Nanobody design against a chalcone isomerase domain-containing protein

The target is a chalcone isomerase domain-containing protein from Gammaproteobacteria, possibly one domain of it, and the binder is a 118-residue nanobody.

Target sequence: MYKWFCLCFLLISSTVLASPIRDLSKVGTGEMSYLFWTIYEAEYYSGQHAITGEPDKNRQALKIEYLKSIESKALIQATIEQWQHLNYDANDIEQWAASLENLWPNVEPGNTLTLLLEEDGRSEFYFNNELIGTIRSESFGTAFLSIWLSEKTSEPELRRQLLGLNR

Starting nanobody: QVQLVQSGGGLVQAGGSLRLSCAASVRNFDNYFMGWYRQAPGKQRELVADISGDGDTKYADSGKGRFTISRDNAKNTVYLQMNRLKPEDTAVYYCHAWELAMLKTLAWGQGTQVTVSS

Co-folded model of the target and the binder:
Amino acid sequence: MYKWFCLCFLLISSTVLASPIRDLSKVGTGEMSYLFWTIYEAEYYSGQHAITGEPDKNRQALKIEYLKSIESKALIQATIEQWQHLNYDANDIEQWAASLENLWPNVEPGNTLTLLLEEDGRSEFYFNNELIGTIRSESFGTAFLSIWLSEKTSEPELRRQLLGLNR
Amino acid sequence: QVQLVQSGGGLVQAGGSLRLSCAASVRNFDNYFMGWYRQAPGKQRELVADISGDGDTKYADSGKGRFTISRDNAKNTVYLQMNRLKPEDTAVYYCHAWELAMLKTLAWGQGTQVTVSS
């Protein structure tokens, strides 16, 4: 009964090299494609309830590996437009976007940008597995993740892939 | 606002060549992916070729090996060189521009007719 838990422990040990999300379980993977191009690959992670093993969304992570170079200003503008599409309040969007302007670097192929939403509601961003900053607004992390995970996402197939629903 | 102005095109015999041009009115042309679609009479518009801001290219099978997309970032211009043209290449050709972070076409050119006679 515990042999495959030991195997899961070995897999967790393998993910220690990715460090910021070692405690989380992968829920799904997907890719963002447009026309002839794959733009990024994404992985969604959540915690598991200790007793039941059911997904526990108190801790969540989204890891994005970029396959094209993108300037930070363009990443932030795209994020703003997705929050507008989801009908978030304009003042909230402005405050959240301002938090990103001093935080996100330009990205190049192979770079990763990871959001970790912690139990206390703070969001941590990692660039290539190194912590680059923390956003303490308790609304930011859920709003950011909703860009991919909301039923109203602009990318419903990517959502299904990230949530593991294509099985 | 992105505006695209096309030039080139016309009538050519089968086996001939044409070069299409598309000039963009933008400040940061390097940020845009550029490409070409075509639409034959009674058919849906189809993607022919696309080029990234830094020059990577992708082609649809229909023109692969015969068509070459290129860009001149100093002139804000994208080109489609079409060689060994066939009557099946007869269509209106449209350039388009899109931004990587936006993942949508931001502008279309006015279209240019390419007619390949047998």

The site combines a strand-and-loop stretch of the target, from Met32 to Tyr40, with the loop around Lys68 and the helix bearing Ala78 and Glu81. All structures and outcomes here are model predictions, untested by experiment.

Numbering is sequential along each chain, with no antibody scheme. Changed residues are always the binder's, and the residues they touch are the target's. Each mutant is made from, and compared with, the best design so far, called the baseline.

1. In CDR3, Leu100 goes to Phe, Ala101 to Val and Leu103 to Ile. Leu100 packs on Ile39 and Ile70, Ala101 on Ala78, and Leu103 on Met32 and Tyr34. These changes are expected to weaken binding greatly. The mutant has no reliable docked position, so its contacts are unknown. Extra bulk and branching may crowd the loop.

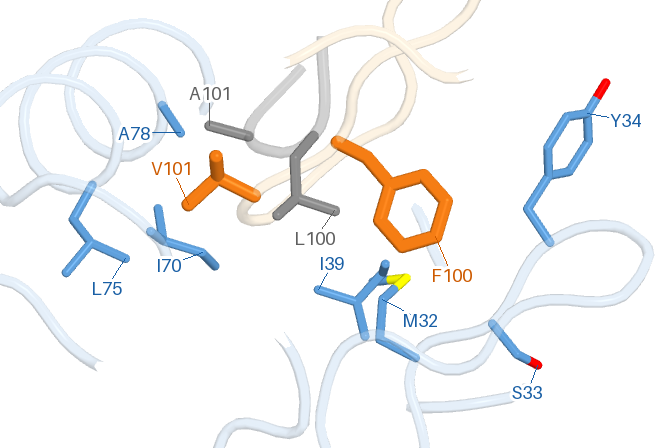
Leu100 to Phe and Ala101 to Val near target Ile39, Ile70 and Ala78, with old side chains gray, new ones orange and target residues blue. In every panel, a dashed line is a polar contact in that particular model; the text goes by what most predictions agree on, which may be fewer bonds.

2. Phe33 goes to Leu in CDR1 and Ser52 to Ala in CDR2. Both original residues pack on Trp37. Judged against the baseline, the mutant's predicted hold is far looser. It cannot be placed with confidence, perhaps because the smaller side chains cover the indole ring less well.

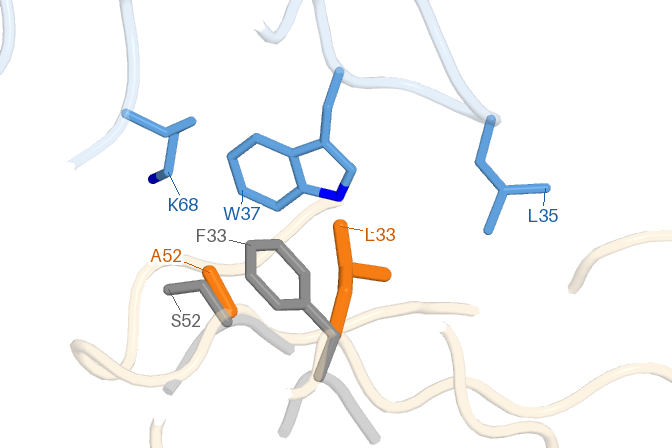
Phe33 to Leu and Ser52 to Ala, with target Leu35, Trp37 and Lys68.

3. Ser52, beside Trp37, goes to Leu, and Leu103, against Met32 and Tyr34, goes to Pro. Of the two designs, the better predicted binder is the baseline, by a wide margin. No dependable complex emerges to show whether the bulk of leucine or the rigidity of proline matters more.

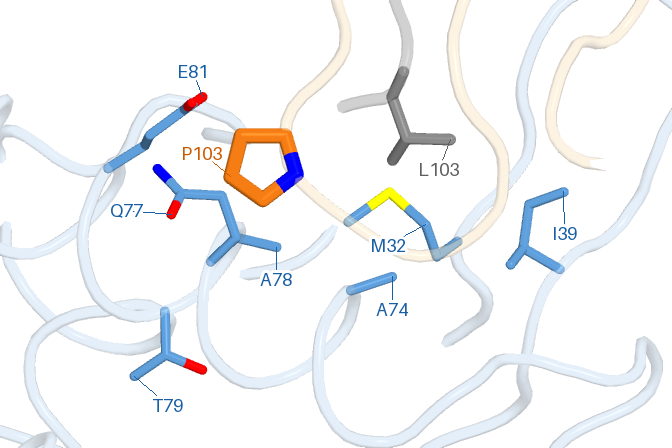
Leu103 to Pro, laid onto the baseline's pose, with target residues including Met32, Ile39 and Ala78.

4. Glu99 goes to Arg, Leu100 to Ile and Met102 to Arg. Glu99 has no steady contact, Leu100 touches Ile39 and Ile70, and Met102 rests on Glu81. The predicted verdict is an improved binder. Both arginines form salt bridges with Glu81, while Ile100 keeps the leucine's partners. Positive charge probably suits this acidic spot on the helix, though no single change can be credited. All three are carried into the new baseline.

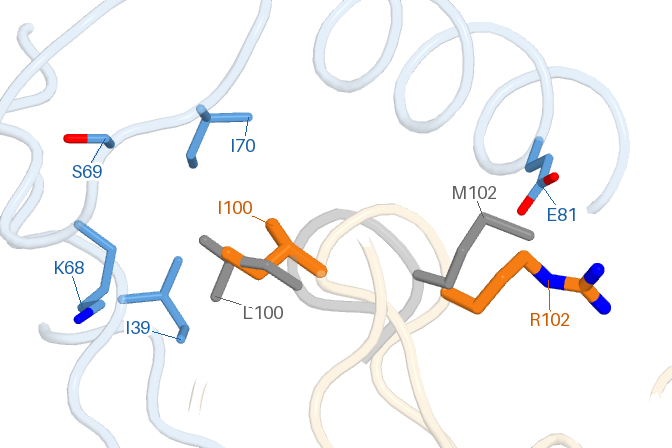
Leu100 to Ile and Met102 to Arg, with target residues including Ile39, Ile70 and Glu81.

5. Ser52 to Leu and Leu103 to Pro are tried on the new baseline, where Ser52 touches Trp37 and Leu103 touches Met32 and Tyr34. With this pair, modelled binding appears diminished. Pro103 keeps the leucine's partners, Leu52 reaches Trp37 and Lys68, and the binder's Thr105 gains a hydrogen bond to Tyr34. However, the binder's Phe33 leaves Trp37, its Asp54 loses a salt bridge with Lys68, and its Ala101 leaves Gln77. The larger residue at 52 may displace its neighbours.

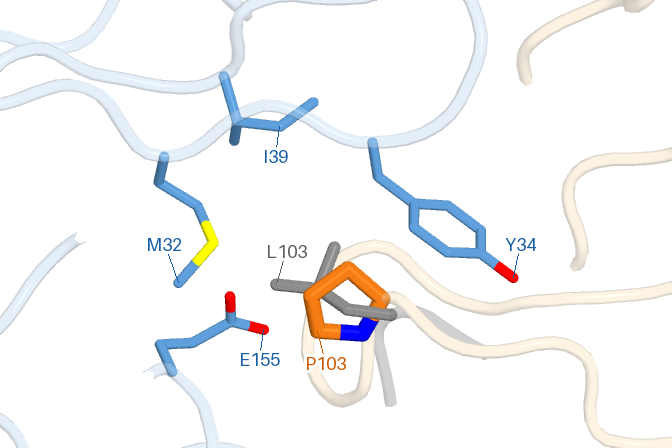
Leu103 to Pro, with target Met32, Tyr34, Ile39 and Glu155.

6. Tyr32, which has no steady contact, goes to Ile, and Leu103, on the target's Met32 and Tyr34, goes to Pro. The mutant is predicted to hold on much more tightly than the baseline does. Ile32 makes no steady contact either, but Pro103 adds Ile39 to its partners. The binder's Ile100 reaches Lys68, its Arg102 shifts from Glu81 to Met32 and Gln82, and its Ala101 leaves Gln77 and Ala78. Proline may settle CDR3 into a better-fitting shape. Since both earlier proline mutants fare worse, the gain seems to need Ile32, the retained Ser52, or both. The two changes join the baseline.

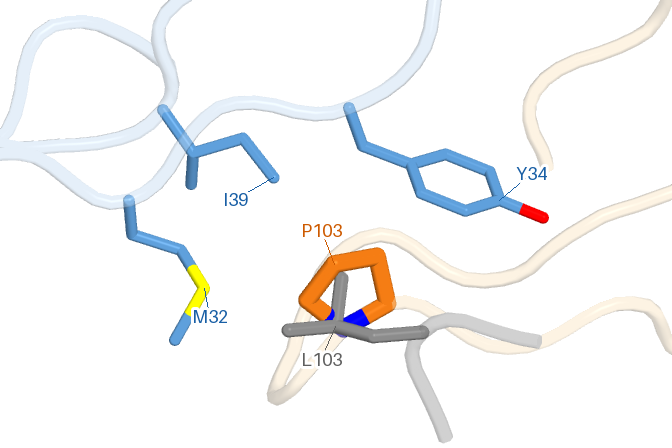
Leu103 to Pro, with target Met32, Tyr34 and Ile39.

7. In CDR2, Asp50 goes to Tyr, Asp54 to Val and Tyr59 to Phe. Asp50 packs on Phe36 and hydrogen-bonds to Trp37, while Asp54 only grazes Lys68 and Ser69, and Tyr59 grazes Phe36. The changes are expected to weaken binding sharply. No convincing pose is found. Replacing a small hydrogen-bond acceptor at 50 with a large ring is a plausible cause.

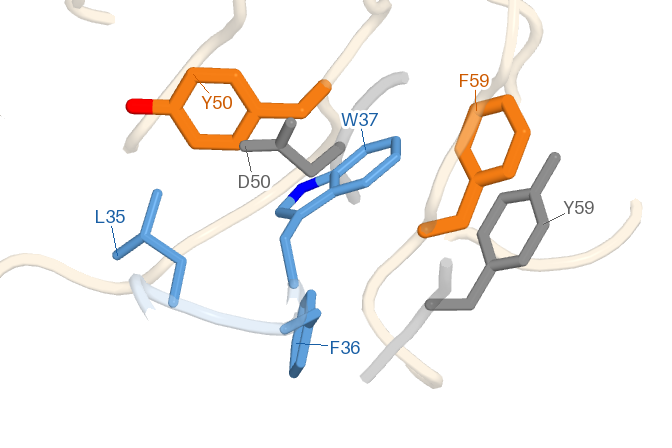
Asp50 to Tyr and Tyr59 to Phe, with target Leu35, Phe36 and Trp37.

8. Trp98 goes to Tyr, Arg99 to Lys and Ile100 to Met. Trp98 lies against Tyr34, Leu35 and Trp37, Arg99 pairs with Glu81, and Ile100 touches Ile39, Lys68 and Ile70. The predicted hold is much looser than the baseline's. Tyr98 keeps Tyr34 and Leu35 but trades packing on Trp37 for a hydrogen bond, and Lys99 keeps the salt bridge. Met100 touches Trp37 and Ile39, leaving Ile70 to the binder's Ala101. A smaller ring and a flexible methionine may fit less snugly, although the contacts only partly explain so large a loss.

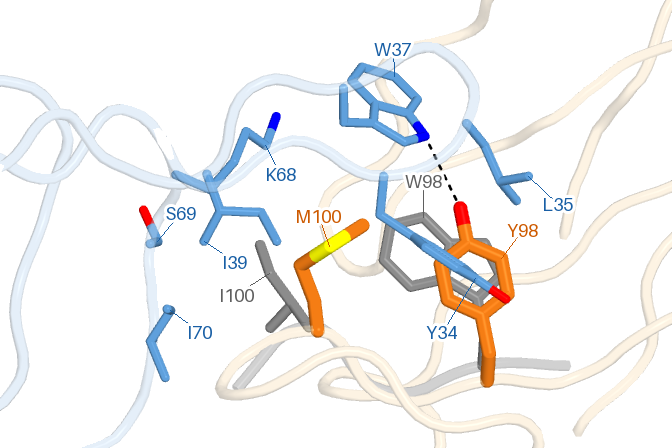
Trp98 to Tyr and Ile100 to Met, with target residues including Tyr34, Trp37, Ile39 and Ile70.

9. Asp56 goes to Gly and Arg102 to Met. Asp56 packs on Trp37 and forms a salt bridge with Lys68. Arg102 packs on Met32, Gln82 and Glu155, and hydrogen-bonds to Thr153, Ser154 and the backbone of Ile147. The baseline is by far the better predicted binder. Gly56 hardly reaches Trp37, and Met102 merely rests on Glu81. The binder's Trp98 gains Ile39 and its Thr105 a backbone hydrogen bond to Tyr34, which apparently cannot offset the lost polar anchors.

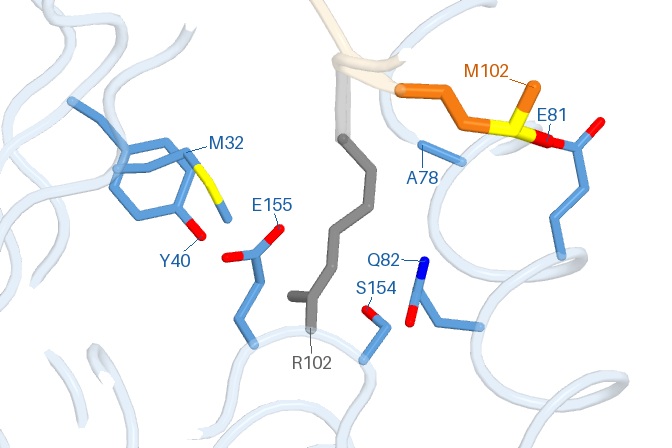
Arg102 to Met, with target residues including Met32, Glu81, Gln82 and Ser154.

10. Phe33 goes to Gly, Met34 to Val and Asp56 to Gly. Phe33 and Asp56 both touch Trp37 and Lys68, while the binder's Met34 has no steady contact. The modelled verdict is an impaired binder. Gly33 and Val34 make no steady contact, Gly56 only brushes Trp37, and the binder's Ile100 leaves Lys68. New contacts from its Ser52 to Lys68, His96 to Tyr34 and Trp98 to Ile39 may cushion the loss. The drop is smaller than in mutant 9, which shares Gly56, hinting that losing Arg102 is costly there.

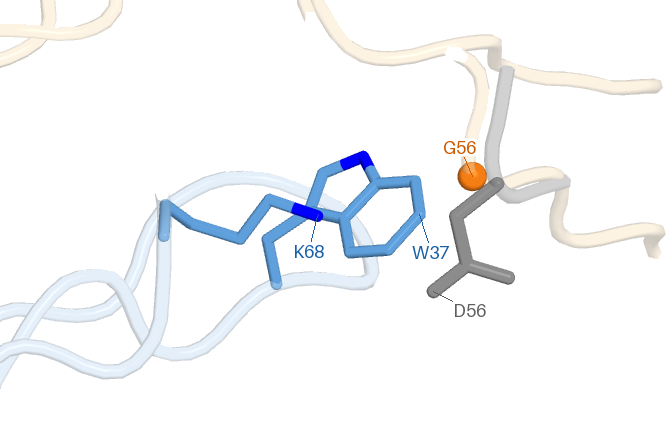
Asp56 to Gly, with target Trp37 and Lys68.

11. Asp56 goes to Arg and Arg99 to Ile. The original residues form salt bridges with Lys68 and Glu81, respectively. Predicted binding appears greatly diminished. Arg56 still packs on Trp37 but brings positive charge near Lys68, and Ile99 has no steady contact. The binder's Arg102 moves to Ala78 and the vacated Glu81, giving up Met32, Ile147 and Thr153. This suggests that Arg99, by pairing with Glu81, helps free Arg102 for its other partners.

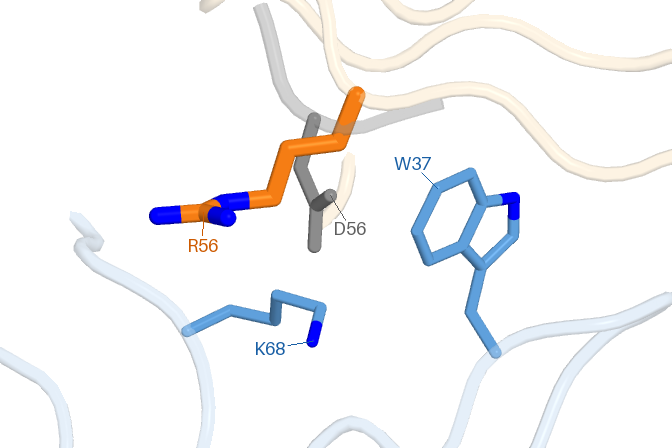
Asp56 to Arg, with target Trp37 and Lys68.

12. Asp50 goes to Val, Asp54 to Ser and Lys58 to Trp. Asp50 and Lys58 both engage Phe36 and Trp37, while Asp54 skims Lys68 and Ser69. The mutant is computed to hold on far more loosely than the baseline. Val50 packs on Leu35 and Trp37 without the hydrogen bond, Ser54 has no steady contact, and Trp58 keeps the lysine's partners. The binder's Trp98 loses Leu35 and Trp37, its Asn31 takes over Ala74 from Ala101, and its Asp30 nears the like-charged Glu71. The more hydrophobic CDR2 seems to shift the whole fit.

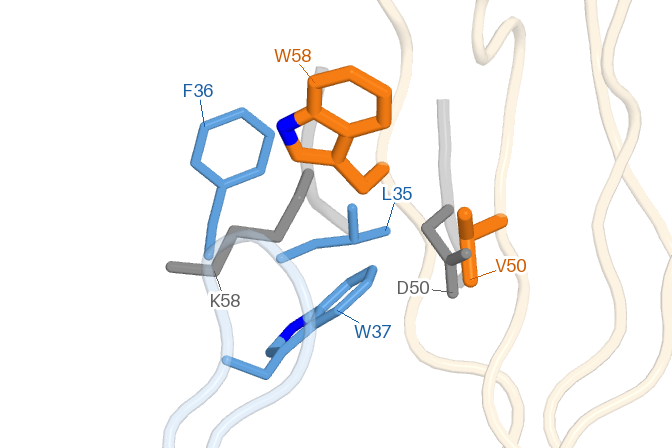
Asp50 to Val and Lys58 to Trp, with target Leu35, Phe36 and Trp37.

13. Ile100, on Ile39, Lys68 and Ile70, goes to Leu, and Pro103, on Met32, Tyr34 and Ile39, goes to Gln. The pair is expected to weaken binding. Leu100 slides to Met32 and Ile39, and Gln103 finds no steady partner. The binder's Arg102 loses Met32 and Ile147, its Ala101 leaves Ala74, and its Asp30 approaches Glu71, although its Phe33 gains Ile39 and its Ser52 bonds to Lys68. A flexible, polar glutamine probably suits this hydrophobic patch poorly.

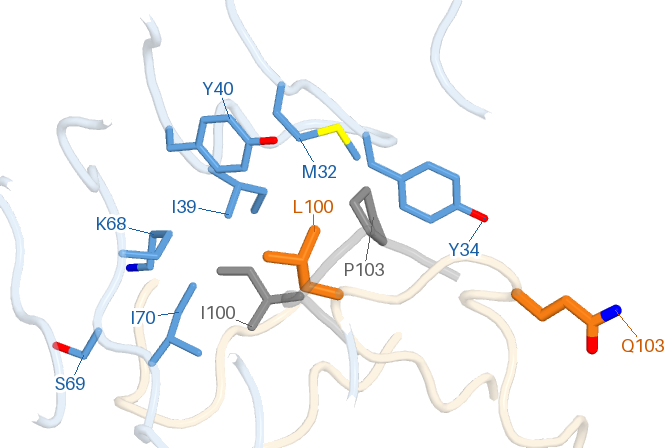
Ile100 to Leu and Pro103 to Gln, with target residues including Met32, Tyr34, Ile39 and Ile70.

14. Asn31 goes to Lys, Phe33 to Gly and Ala101 to Arg. Asn31 hydrogen-bonds to Glu71, Phe33 packs on Trp37 and Lys68, and Ala101 sits against Ala74. Against the baseline, the modelled hold is far looser. The binding position becomes uncertain. Mutant 10 still docks with Gly33, so the long new side chains are suspects, especially arginine against the helix.

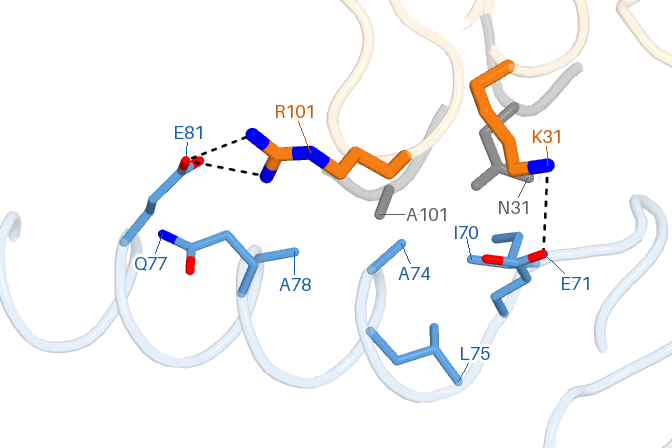
Ala101 to Arg and Asn31 to Lys, with target residues including Glu71, Ala74 and Ala78.

15. Asp50 goes to Trp and Arg102 to Tyr. Asp50 hydrogen-bonds to Trp37, and Arg102 to Ile147, Thr153 and Ser154. Of the two designs, the prediction strongly prefers the baseline. The mutant yields no trustworthy complex. Bulky rings probably cannot reproduce the reach and bonding of these charged side chains.

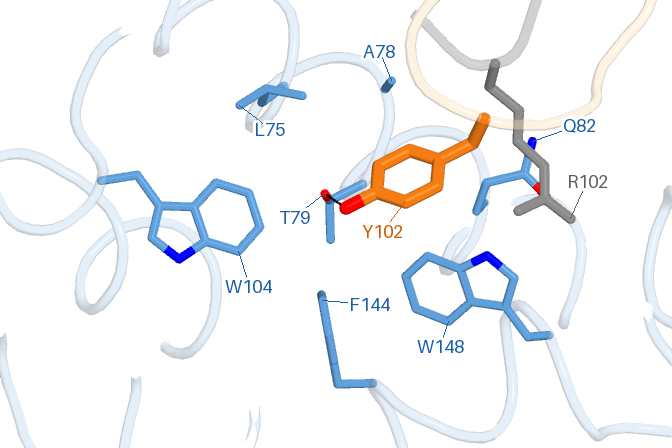
Arg102 to Tyr, with target residues including Ala78, Gln82 and Trp148.

16. Phe33 goes to Ile, Asp56 to Tyr and Thr57 to Leu. Phe33 and Asp56 engage Trp37 and Lys68, while Thr57 only brushes Trp37. The computed verdict is a severely impaired binder. Its placement is unresolved, but the changes remove both a ring that packs on Trp37 and the charge that pairs with Lys68, and either could matter.

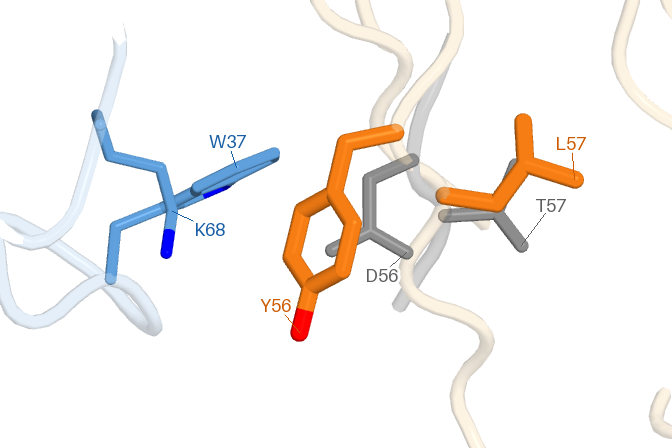
Asp56 to Tyr and Thr57 to Leu, with target Trp37 and Lys68.

17. Phe33 goes to Gly, Asp56 to Ser and Pro103 to Lys. The first two touch Trp37 and Lys68, and Pro103 touches Met32, Tyr34 and Ile39. Modelled binding appears much diminished. Gly33 loses contact, and Ser56 keeps Trp37 without the salt bridge. Lys103 retains Met32 and Tyr34, bonds to the backbone of the target's Ser33 and pairs with Glu155, while the binder's Ser52 bonds to Lys68. However, its Arg99 loses Glu81, its Ile100 loses Ile70, and its Arg102 moves from Met32 to Ala78 and Glu81. The new polar contacts seem unable to repay this disruption.

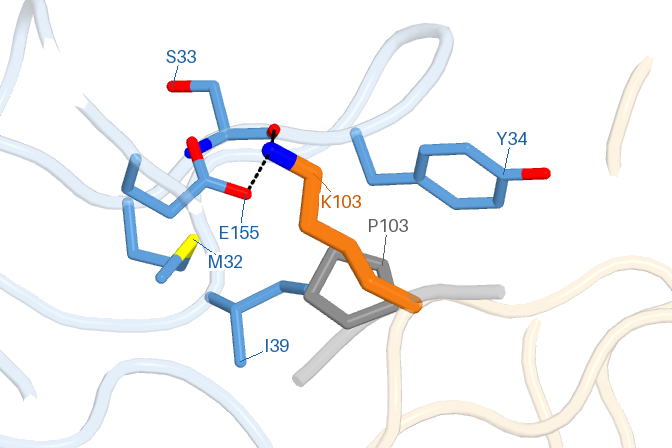
Pro103 to Lys, with target Met32, Ser33, Tyr34, Ile39 and Glu155.

The best design is mutant 6, which carries Tyr32 to Ile, Glu99 to Arg, Leu100 to Ile, Met102 to Arg and Leu103 to Pro. It is predicted to bind far better than the start, with a confidently modelled interface.

Final nanobody: QVQLVQSGGGLVQAGGSLRLSCAASVRNFDNIFMGWYRQAPGKQRELVADISGDGDTKYADSGKGRFTISRDNAKNTVYLQMNRLKPEDTAVYYCHAWRIARPKTLAWGQGTQVTVSS

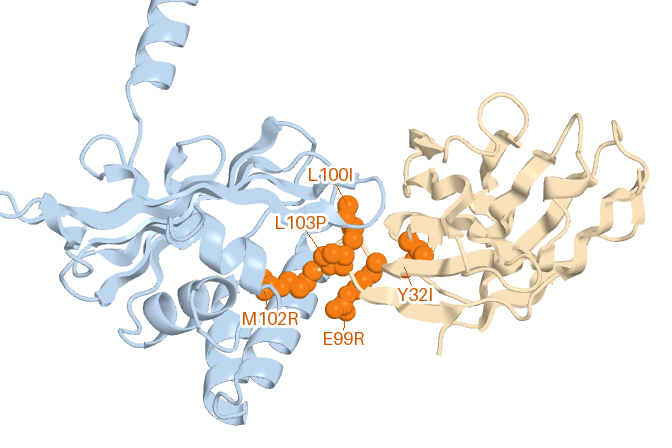
The final complex, with the target pale blue, the binder pale orange and side chains that differ from the start as orange spheres.

The predictions favor a binder that surrounds the target's Leu35, Phe36 and Trp37. That means aromatic rings at binder positions 33 and 98, a small serine at 52, packing from Leu47 and Lys58, and aspartates at 50 and 56 to engage Trp37 and Lys68. In CDR3, they favor arginine at 99 for Glu81 and at 102 for Ile147, Thr153 and Ser154. Compact nonpolar residues fill the rest: Ile100 on Ile39 and Ile70, Ala101 on Ala74, and Pro103 on Met32, Tyr34 and Ile39, best kept together with Ile32 and Ser52. At the edges, the binder's Asn31 and Thr105 hydrogen-bond to Glu71 and Tyr34.

The predictions disfavor hydrophobic replacements at 50, extra bulk at 52 or 101, long polar residues at 103, and loss of Phe33, Asp56 or either arginine. Every mutant combines changes, so these preferences are inferred from combinations.